# Shaping a minibinder for an anti-sigma factor antagonist

Our target was an anti-sigma factor antagonist from Bacillota.

Target sequence: MEVEFISDKDSIRVVLSGEIDEYGAKMVRADIDDVIENTRDLRSMIFDMKNVTFIDSTGLGFVLGRYKKLRNRHAELLLANVPRQVDKVFCASGVYRFVPIVE

Starting binder: QNISPEELALRKIAMDAYVRLLGDDEDARRAAVEFQRLIEAGDYAEAQKVLDAVLEAVVDSDPDDQ

Predicted starting complex, target first:
Amino acid sequence: MEVEFISDKDSIRVVLSGEIDEYGAKMVRADIDDVIENTRDLRSMIFDMKNVTFIDSTGLGFVLGRYKKLRNRHAELLLANVPRQVDKVFCASGVYRFVPIVE
Amino acid sequence: QNISPEELALRKIAMDAYVRLLGDDEDARRAAVEFQRLIEAGDYAEAQKVLDAVLEAVVDSDPDDQ
């Protein structure tokens, strides 16, 4: 799994590519957590999922974990470009109740 | 209540994941039993309410158990 960060004012877009499973989450977690912890005045983080091909139960935990970290810093987590198969997981699991999708 | 077999399977996977994230505590295990019973009875609306409640508990727990 690969990650790219695009900063814009008080928001950071996180472009995720590949599979969000145990291995994929492990590869990118430290970089994402560093950004959350060290970005001053962060208001929102956007997970851009256009190139995400798969998400499992570990990936769900990863997304919710980042949501909780951002909430503790009074910032929000948003989802963008969610592919259909990932959308089915988020809908069935109830994740959208806490982590909204944007366009 | 019309739910596709794929949607139902995804909800079961989510419930299992959330119970595991809560460390299989007693309340989470009881919720999983109730969820399964409601699925078997065909009461998918009530089963969804149970899943939603377990997800709320996951969200309210401490961040990162890693």

All structures and binding outcomes here were predicted by computer, and none was measured.

## Candidate 1: R11L/Q48R

We began with two binder residues near the target's A92: R11 rested against it from helix 1, and Q48 grazed it from helix 3. Swapping them together was predicted to be harmless, with no gain, so the starting binder remained the working design. Leucine took over the packing, and R48 stayed on the fringe. Apparently that contact did not need a charge at position 11.

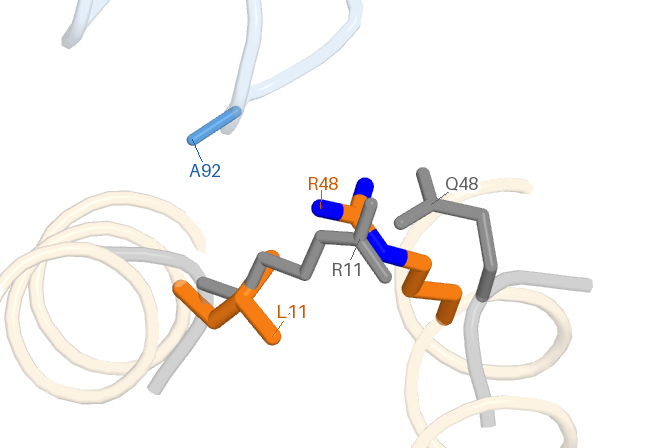
R11L/Q48R beside target A92, with old side chains in gray, new ones in orange and target residues in blue. These views use one predicted model apiece and draw its polar contacts as dashes; the text counts only contacts that most of the models share.

## Candidate 2: E7H/A17S

On helix 1, E7 only brushed target A92, while A17 sat against target S57. The pair was computed to be neutral, and we left it behind. H7 now packed on A92, and S17 added a hydrogen bond to the backbone of S57. Notice that extra contacts need not improve a design.

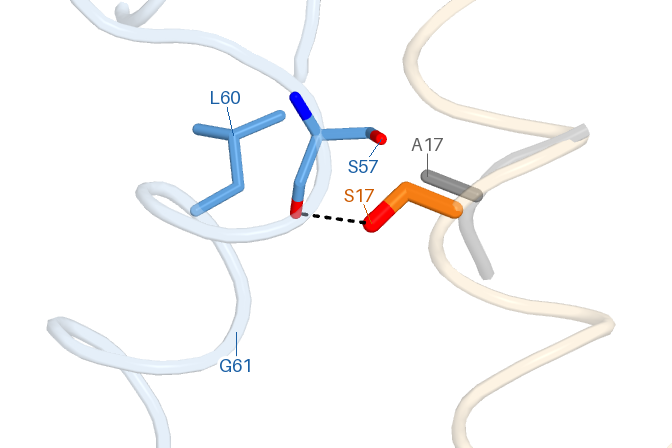
A17S with target S57, L60 and G61.

## Candidate 3: Y18L/V59F

Y18, on helix 1, lay against target L64 and S93 and hydrogen-bonded to both the side chain and backbone of S93. V59, on helix 3, packed on target Y67 and F98, with its backbone bonded to R71. This candidate underperformed badly in silico and was dropped.

F59 kept the valine's contacts, but L18 hardly reached the target and made no hydrogen bonds. Packing also disappeared at binder L10, D52 and L55, though I13 and D16 picked up target S57. Losing the tyrosine was a plausible cause, but the two swaps were not separated here.

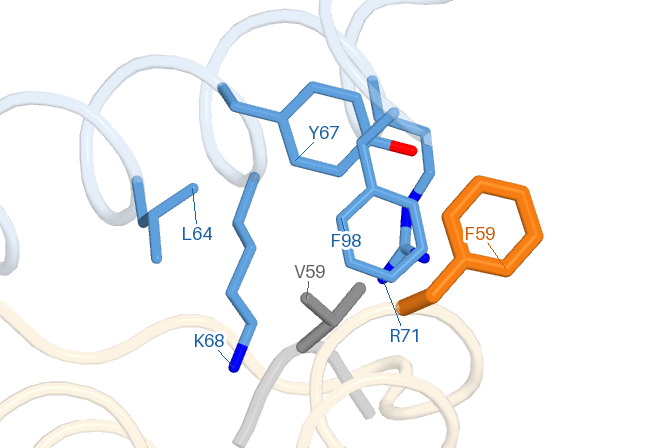
V59F among target L64, Y67, K68, R71 and F98.

## Candidate 4: S61P

In the binder's tail, just past helix 3, S61 hydrogen-bonded to target K68 through both backbone and side chain. Proline here was expected to hurt, and we kept the serine. P61 lay against target R71 instead, and binder P63 lost its hold on K68. Proline restricts the backbone, so it may have steered the tail away from that lysine.

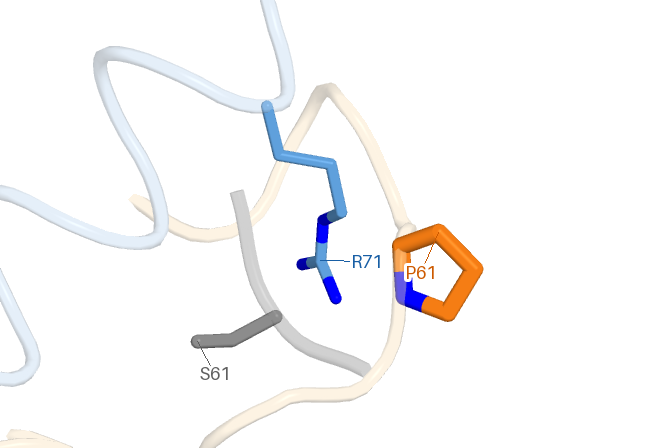
S61P near target R71, with the old binder overlaid on the new pose.

## Candidate 5: S61A

What about alanine in place of that same K68-bonded serine? The prediction called it harmless, and the working design stood. A61 only skimmed target K68 and R71, while binder I13 gained contact with S57. So the serine's hydrogen bonds looked dispensable, which pointed to backbone shape as the trouble with proline.

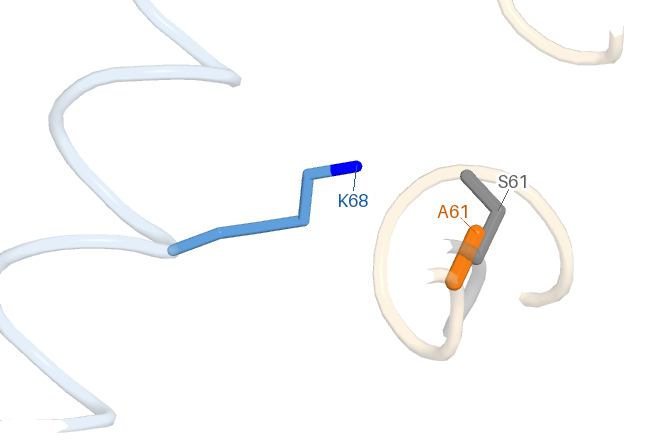
S61A beside target K68.

## Candidate 6: R20N

Back on helix 1, R20 reached out to hydrogen-bond with target S57. Shortening it to asparagine was expected neither to help nor to hurt, and the swap was not kept. N20 found no stable partner. The arginine's bond probably contributed little, as often happens when water competes for polar groups.

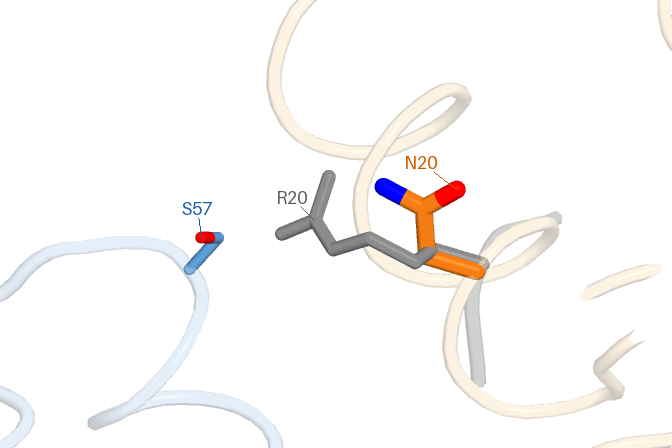
R20N near target S57.

## Candidate 7: D62S

D62, in the tail, made only glancing contact with target K68. With serine there, the candidate performed about as well in silico as the working design, which stayed unchanged. The backbone of S62 bonded to K68, and binder I13 and A17 gained packing, while R11, D52 and L55 lost some. Those shifts may have canceled out.

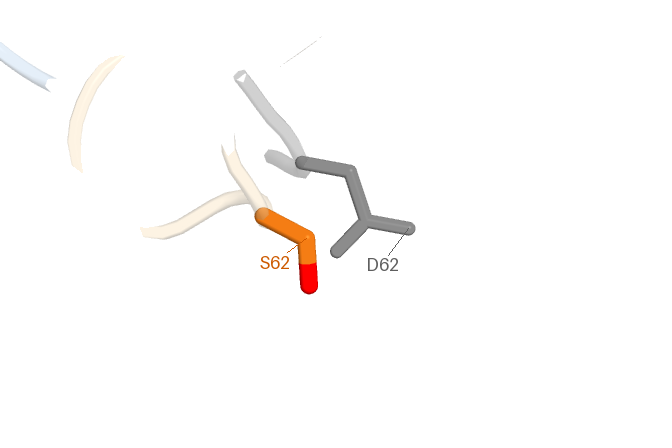
D62S, with no target residue close enough to be drawn.

## Candidate 8: Y18K

We returned to Y18, with its ring on target L64 and its hydrogen bonds to S93, and put in lysine alone. This was predicted to be very harmful and was discarded. The binder no longer had a reliable pose, so we could read no new contacts. Presumably a flexible, charged side chain was a poor substitute for an aromatic ring against a largely nonpolar patch.

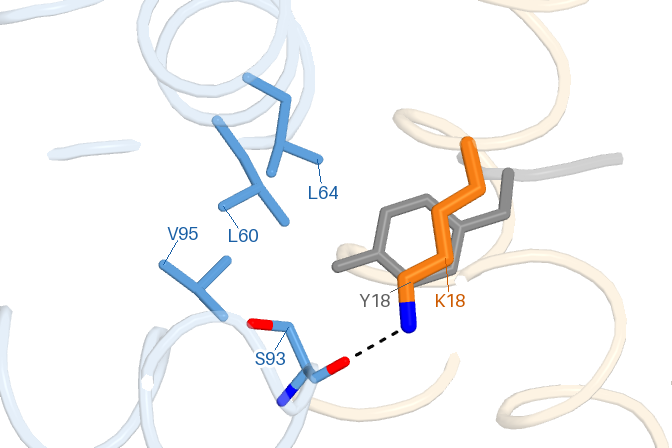
Y18K with target L60, L64, S93 and V95.

## Candidate 9: E56D

The binder's E56, on helix 3, formed a salt bridge with target R97. Trimming it to aspartate was computed to be favorable, and this became the working design. The salt bridge survived, while binder V59 lost its packing on target Y67. The contacts did not explain the gain, although a shorter side chain might give up less freedom in forming the same bridge.

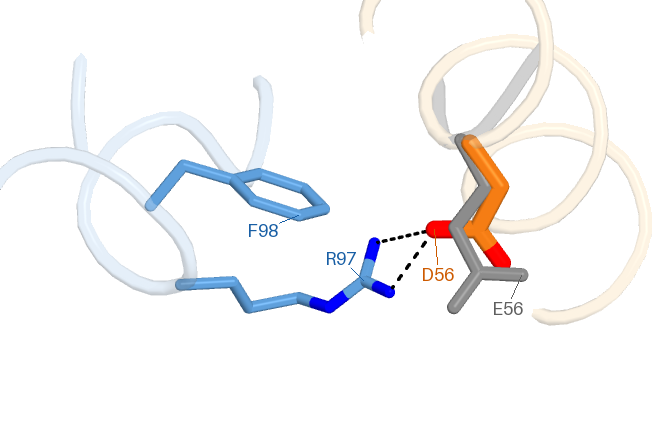
Binder E56D beside target R97 and F98.

## Candidate 10: L10N/L21M

Both of these leucines belonged to helix 1. In the working design, L10 packed on target K88, V89 and A92, and L21 on target G61. Together the swaps outperformed that design in silico, and both were carried forward.

N10 retained only V89, while M21 extended across G61 to L64. Binder I13 gained target D56, and binder D16 packed on and hydrogen-bonded to S57. Against that, D52 lost its salt bridge to R97, and L55 and P63 each lost some packing. Helix 1 may have settled better along the target, but neither swap could be credited alone.

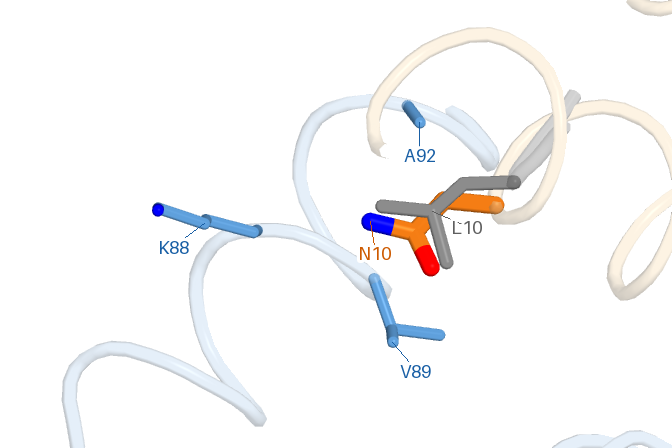
L10N with target K88, V89 and A92.

## Candidate 11: N10W/Q48Y/V58D

Here N10 had been resting on target V89, Q48 had been grazing A92, and V58, on helix 3, had bonded to K68 through its backbone. The combination was expected to hurt severely, and we set it aside. No trustworthy pose emerged. Tryptophan might have crowded the surface around V89, or aspartate, a poor helix former, might have unsettled helix 3. We could not tell which swap was responsible.

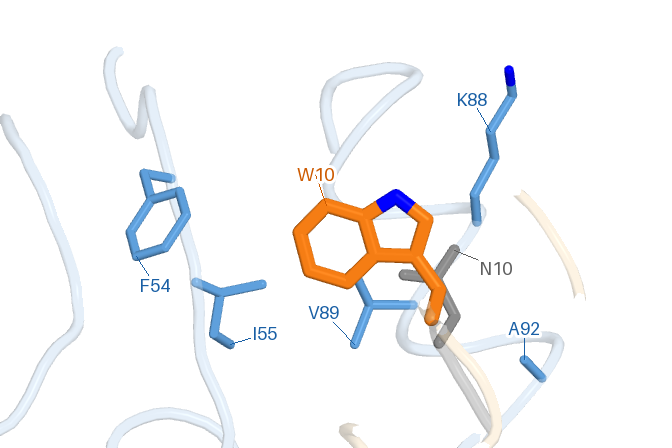
N10W near target F54, I55, K88, V89 and A92, with the variant overlaid on the earlier design's pose.

## Candidate 12: I13L/D62P/D64S

I13, on helix 1, packed against the target's D56 and S57. In the tail, D62 now bonded to target K68 through its backbone, and D64 had no lasting contact. These swaps were predicted to be helpful, and all three entered the working design.

L13 kept the old contacts and also reached target L60, plausibly improving the hydrophobic fit. P62 preserved the backbone bond and may have stiffened the tail, while S64 lightly touched target R66 and K69. Binder L55 regained target L64, and the backbone of binder Q66 bonded to R29. Any of the swaps could have driven the gain.

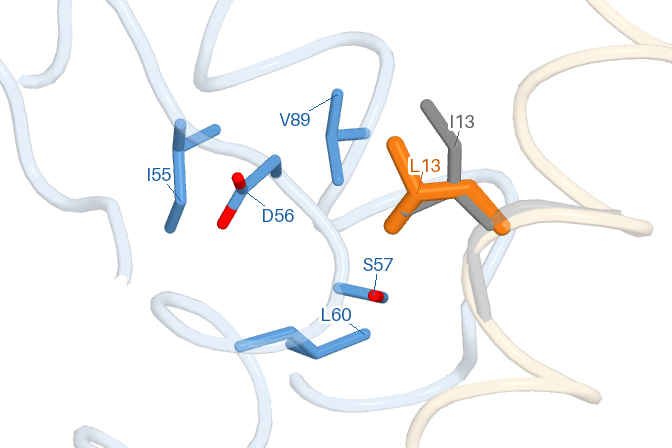
I13L among target I55, D56, S57, L60 and V89.

## Candidate 13: E6P/L13K/D52N

E6, early in helix 1, hydrogen-bonded to target Q85 and both packed on and formed a salt bridge with K88. L13 covered target D56, S57 and L60, and D52, on helix 3, just brushed R97. The set was computed to be unfavorable and went no further.

P6 made no steady contact, and N52 stayed marginal. K13 gained a hydrogen bond to the backbone of target I55 but gave up L60. Binder Y18 also lost L60, along with its bond to the S93 side chain. The losses at positions 6, 13 and 18 probably outweighed the new bond.

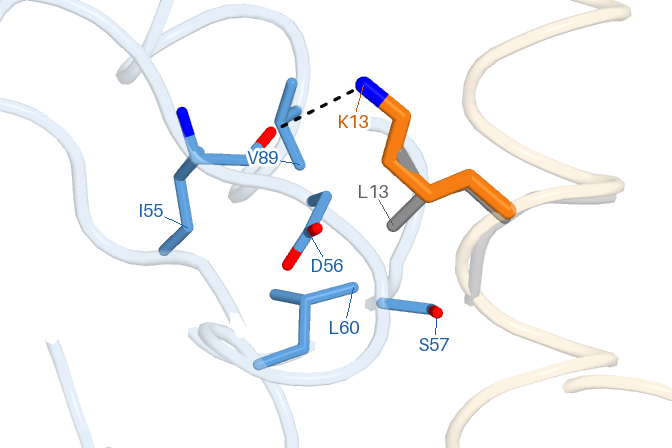
L13K among target I55, D56, S57, L60 and V89.

## Candidate 14: Y18L

This time Y18L came on its own, in a design where the tyrosine packed on target L60 and L64 and still hydrogen-bonded to S93. It underperformed in silico, so tyrosine stayed. L18 scarcely reached L64 and lost the rest, and new packing of binder L51 on S93 did not compensate. Taken with the lysine result, this suggested that the site wanted the ring's reach, its hydroxyl, or both.

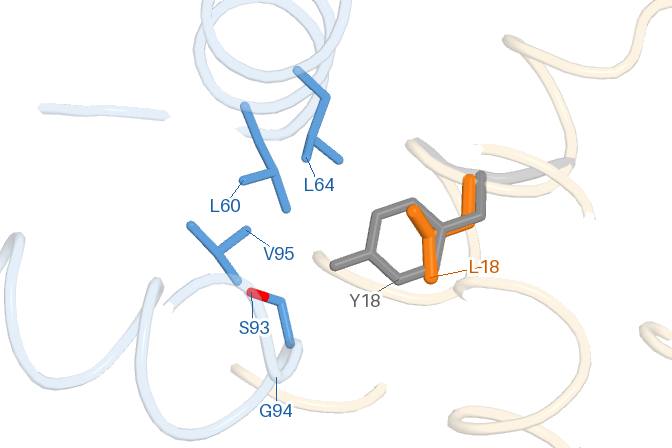
Y18L with target L60, L64, S93, G94 and V95.

## Candidate 15: L55I

L55, on helix 3, nestled against target L64, G94 and F98. Its isomer, isoleucine, was predicted to be harmful and was not adopted. The new side chain touched the very same residues, so the contacts alone offered no explanation. Branching closer to the backbone may have suited the pocket, or the helix, less well.

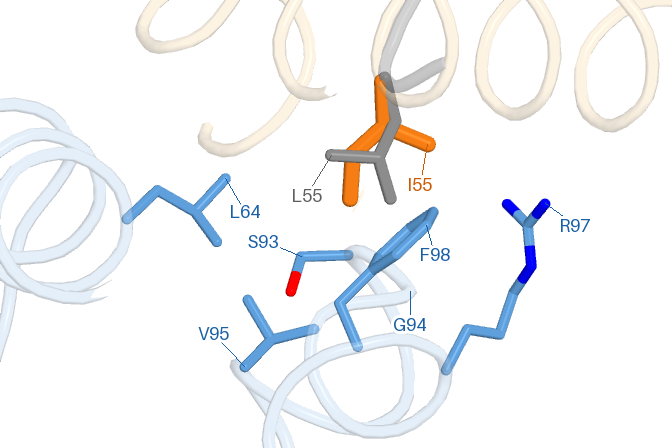
L55I among target L64, S93, G94, V95, R97 and F98.

## Candidate 16: S61A/D65N/Q66N

In the tail, S61 hydrogen-bonded to target K68, the backbone of D65 to target R29, and the backbone of Q66 to target R29 and R66. Replacing all three was computed to be neutral, leaving the working design as it was. A61 and N66 kept their backbone bonds, while N65 merely skimmed R29, R66 and K69. The tail seemed to tolerate these side chains because it relied mostly on its backbone.

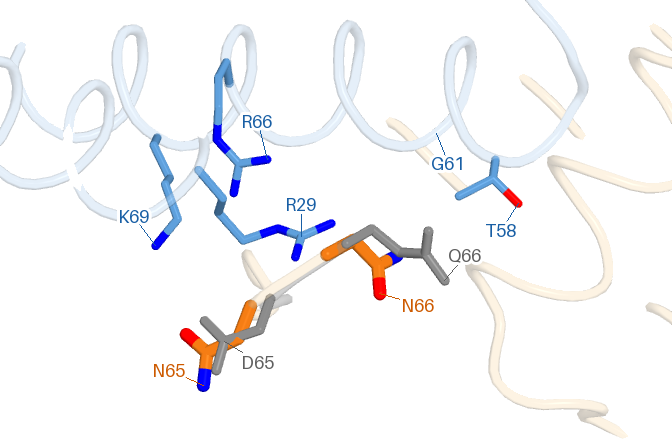
D65N/Q66N near target R29, T58, G61, R66 and K69.

## What this target wants

The best design came from candidate 12 and carried L10N/I13L/L21M/E56D/D62P/D64S. It far outperformed the starting binder in silico, with a confidently predicted interface.

Final binder: QNISPEELANRKLAMDAYVRMLGDDEDARRAAVEFQRLIEAGDYAEAQKVLDAVLDAVVDSPPSDQ

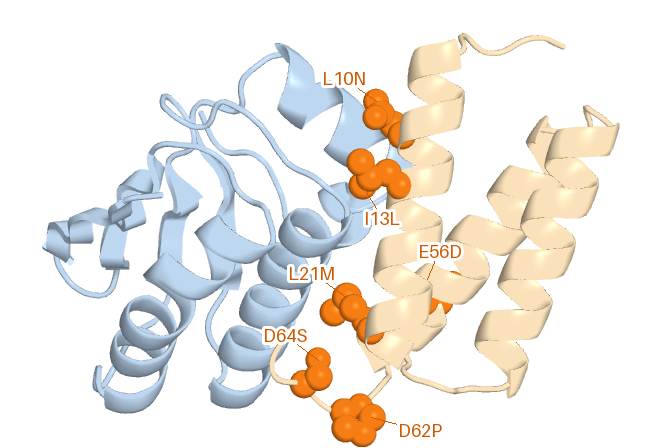
The final complex, with the target in pale blue, the binder in pale orange and side chains that differ from the start as orange spheres.

Above all, the predictions favored tyrosine at binder position 18, covering target L60 and L64 and hydrogen-bonding to S93, and leucine at 55, against target L64, G94 and F98. Around them, they favored nonpolar L13 and M21 reaching target L60 and L64, with N10 beside V89, although these arrived in combinations. Binder V59 extended the hydrophobic surface to target Y67 and F98.

At the edges, the predictions preferred aspartate to glutamate at binder position 56, opposite target R97, and the best design kept E6 paired with target K88. The tail held target K68, R29 and R66 mainly through its backbone, accommodating proline at 62 and alanine at 61. Positions 7, 11, 17 and 20 also tolerated the replacements tried.

The swaps to avoid, by these predictions, were lysine or leucine at 18, isoleucine at 55 and proline at 61, along with the combinations N10W/Q48Y/V58D and E6P/L13K/D52N. Overall, they favored a closely fitted nonpolar center, anchored by tyrosine and flanked by acidic side chains facing the target's positive charges.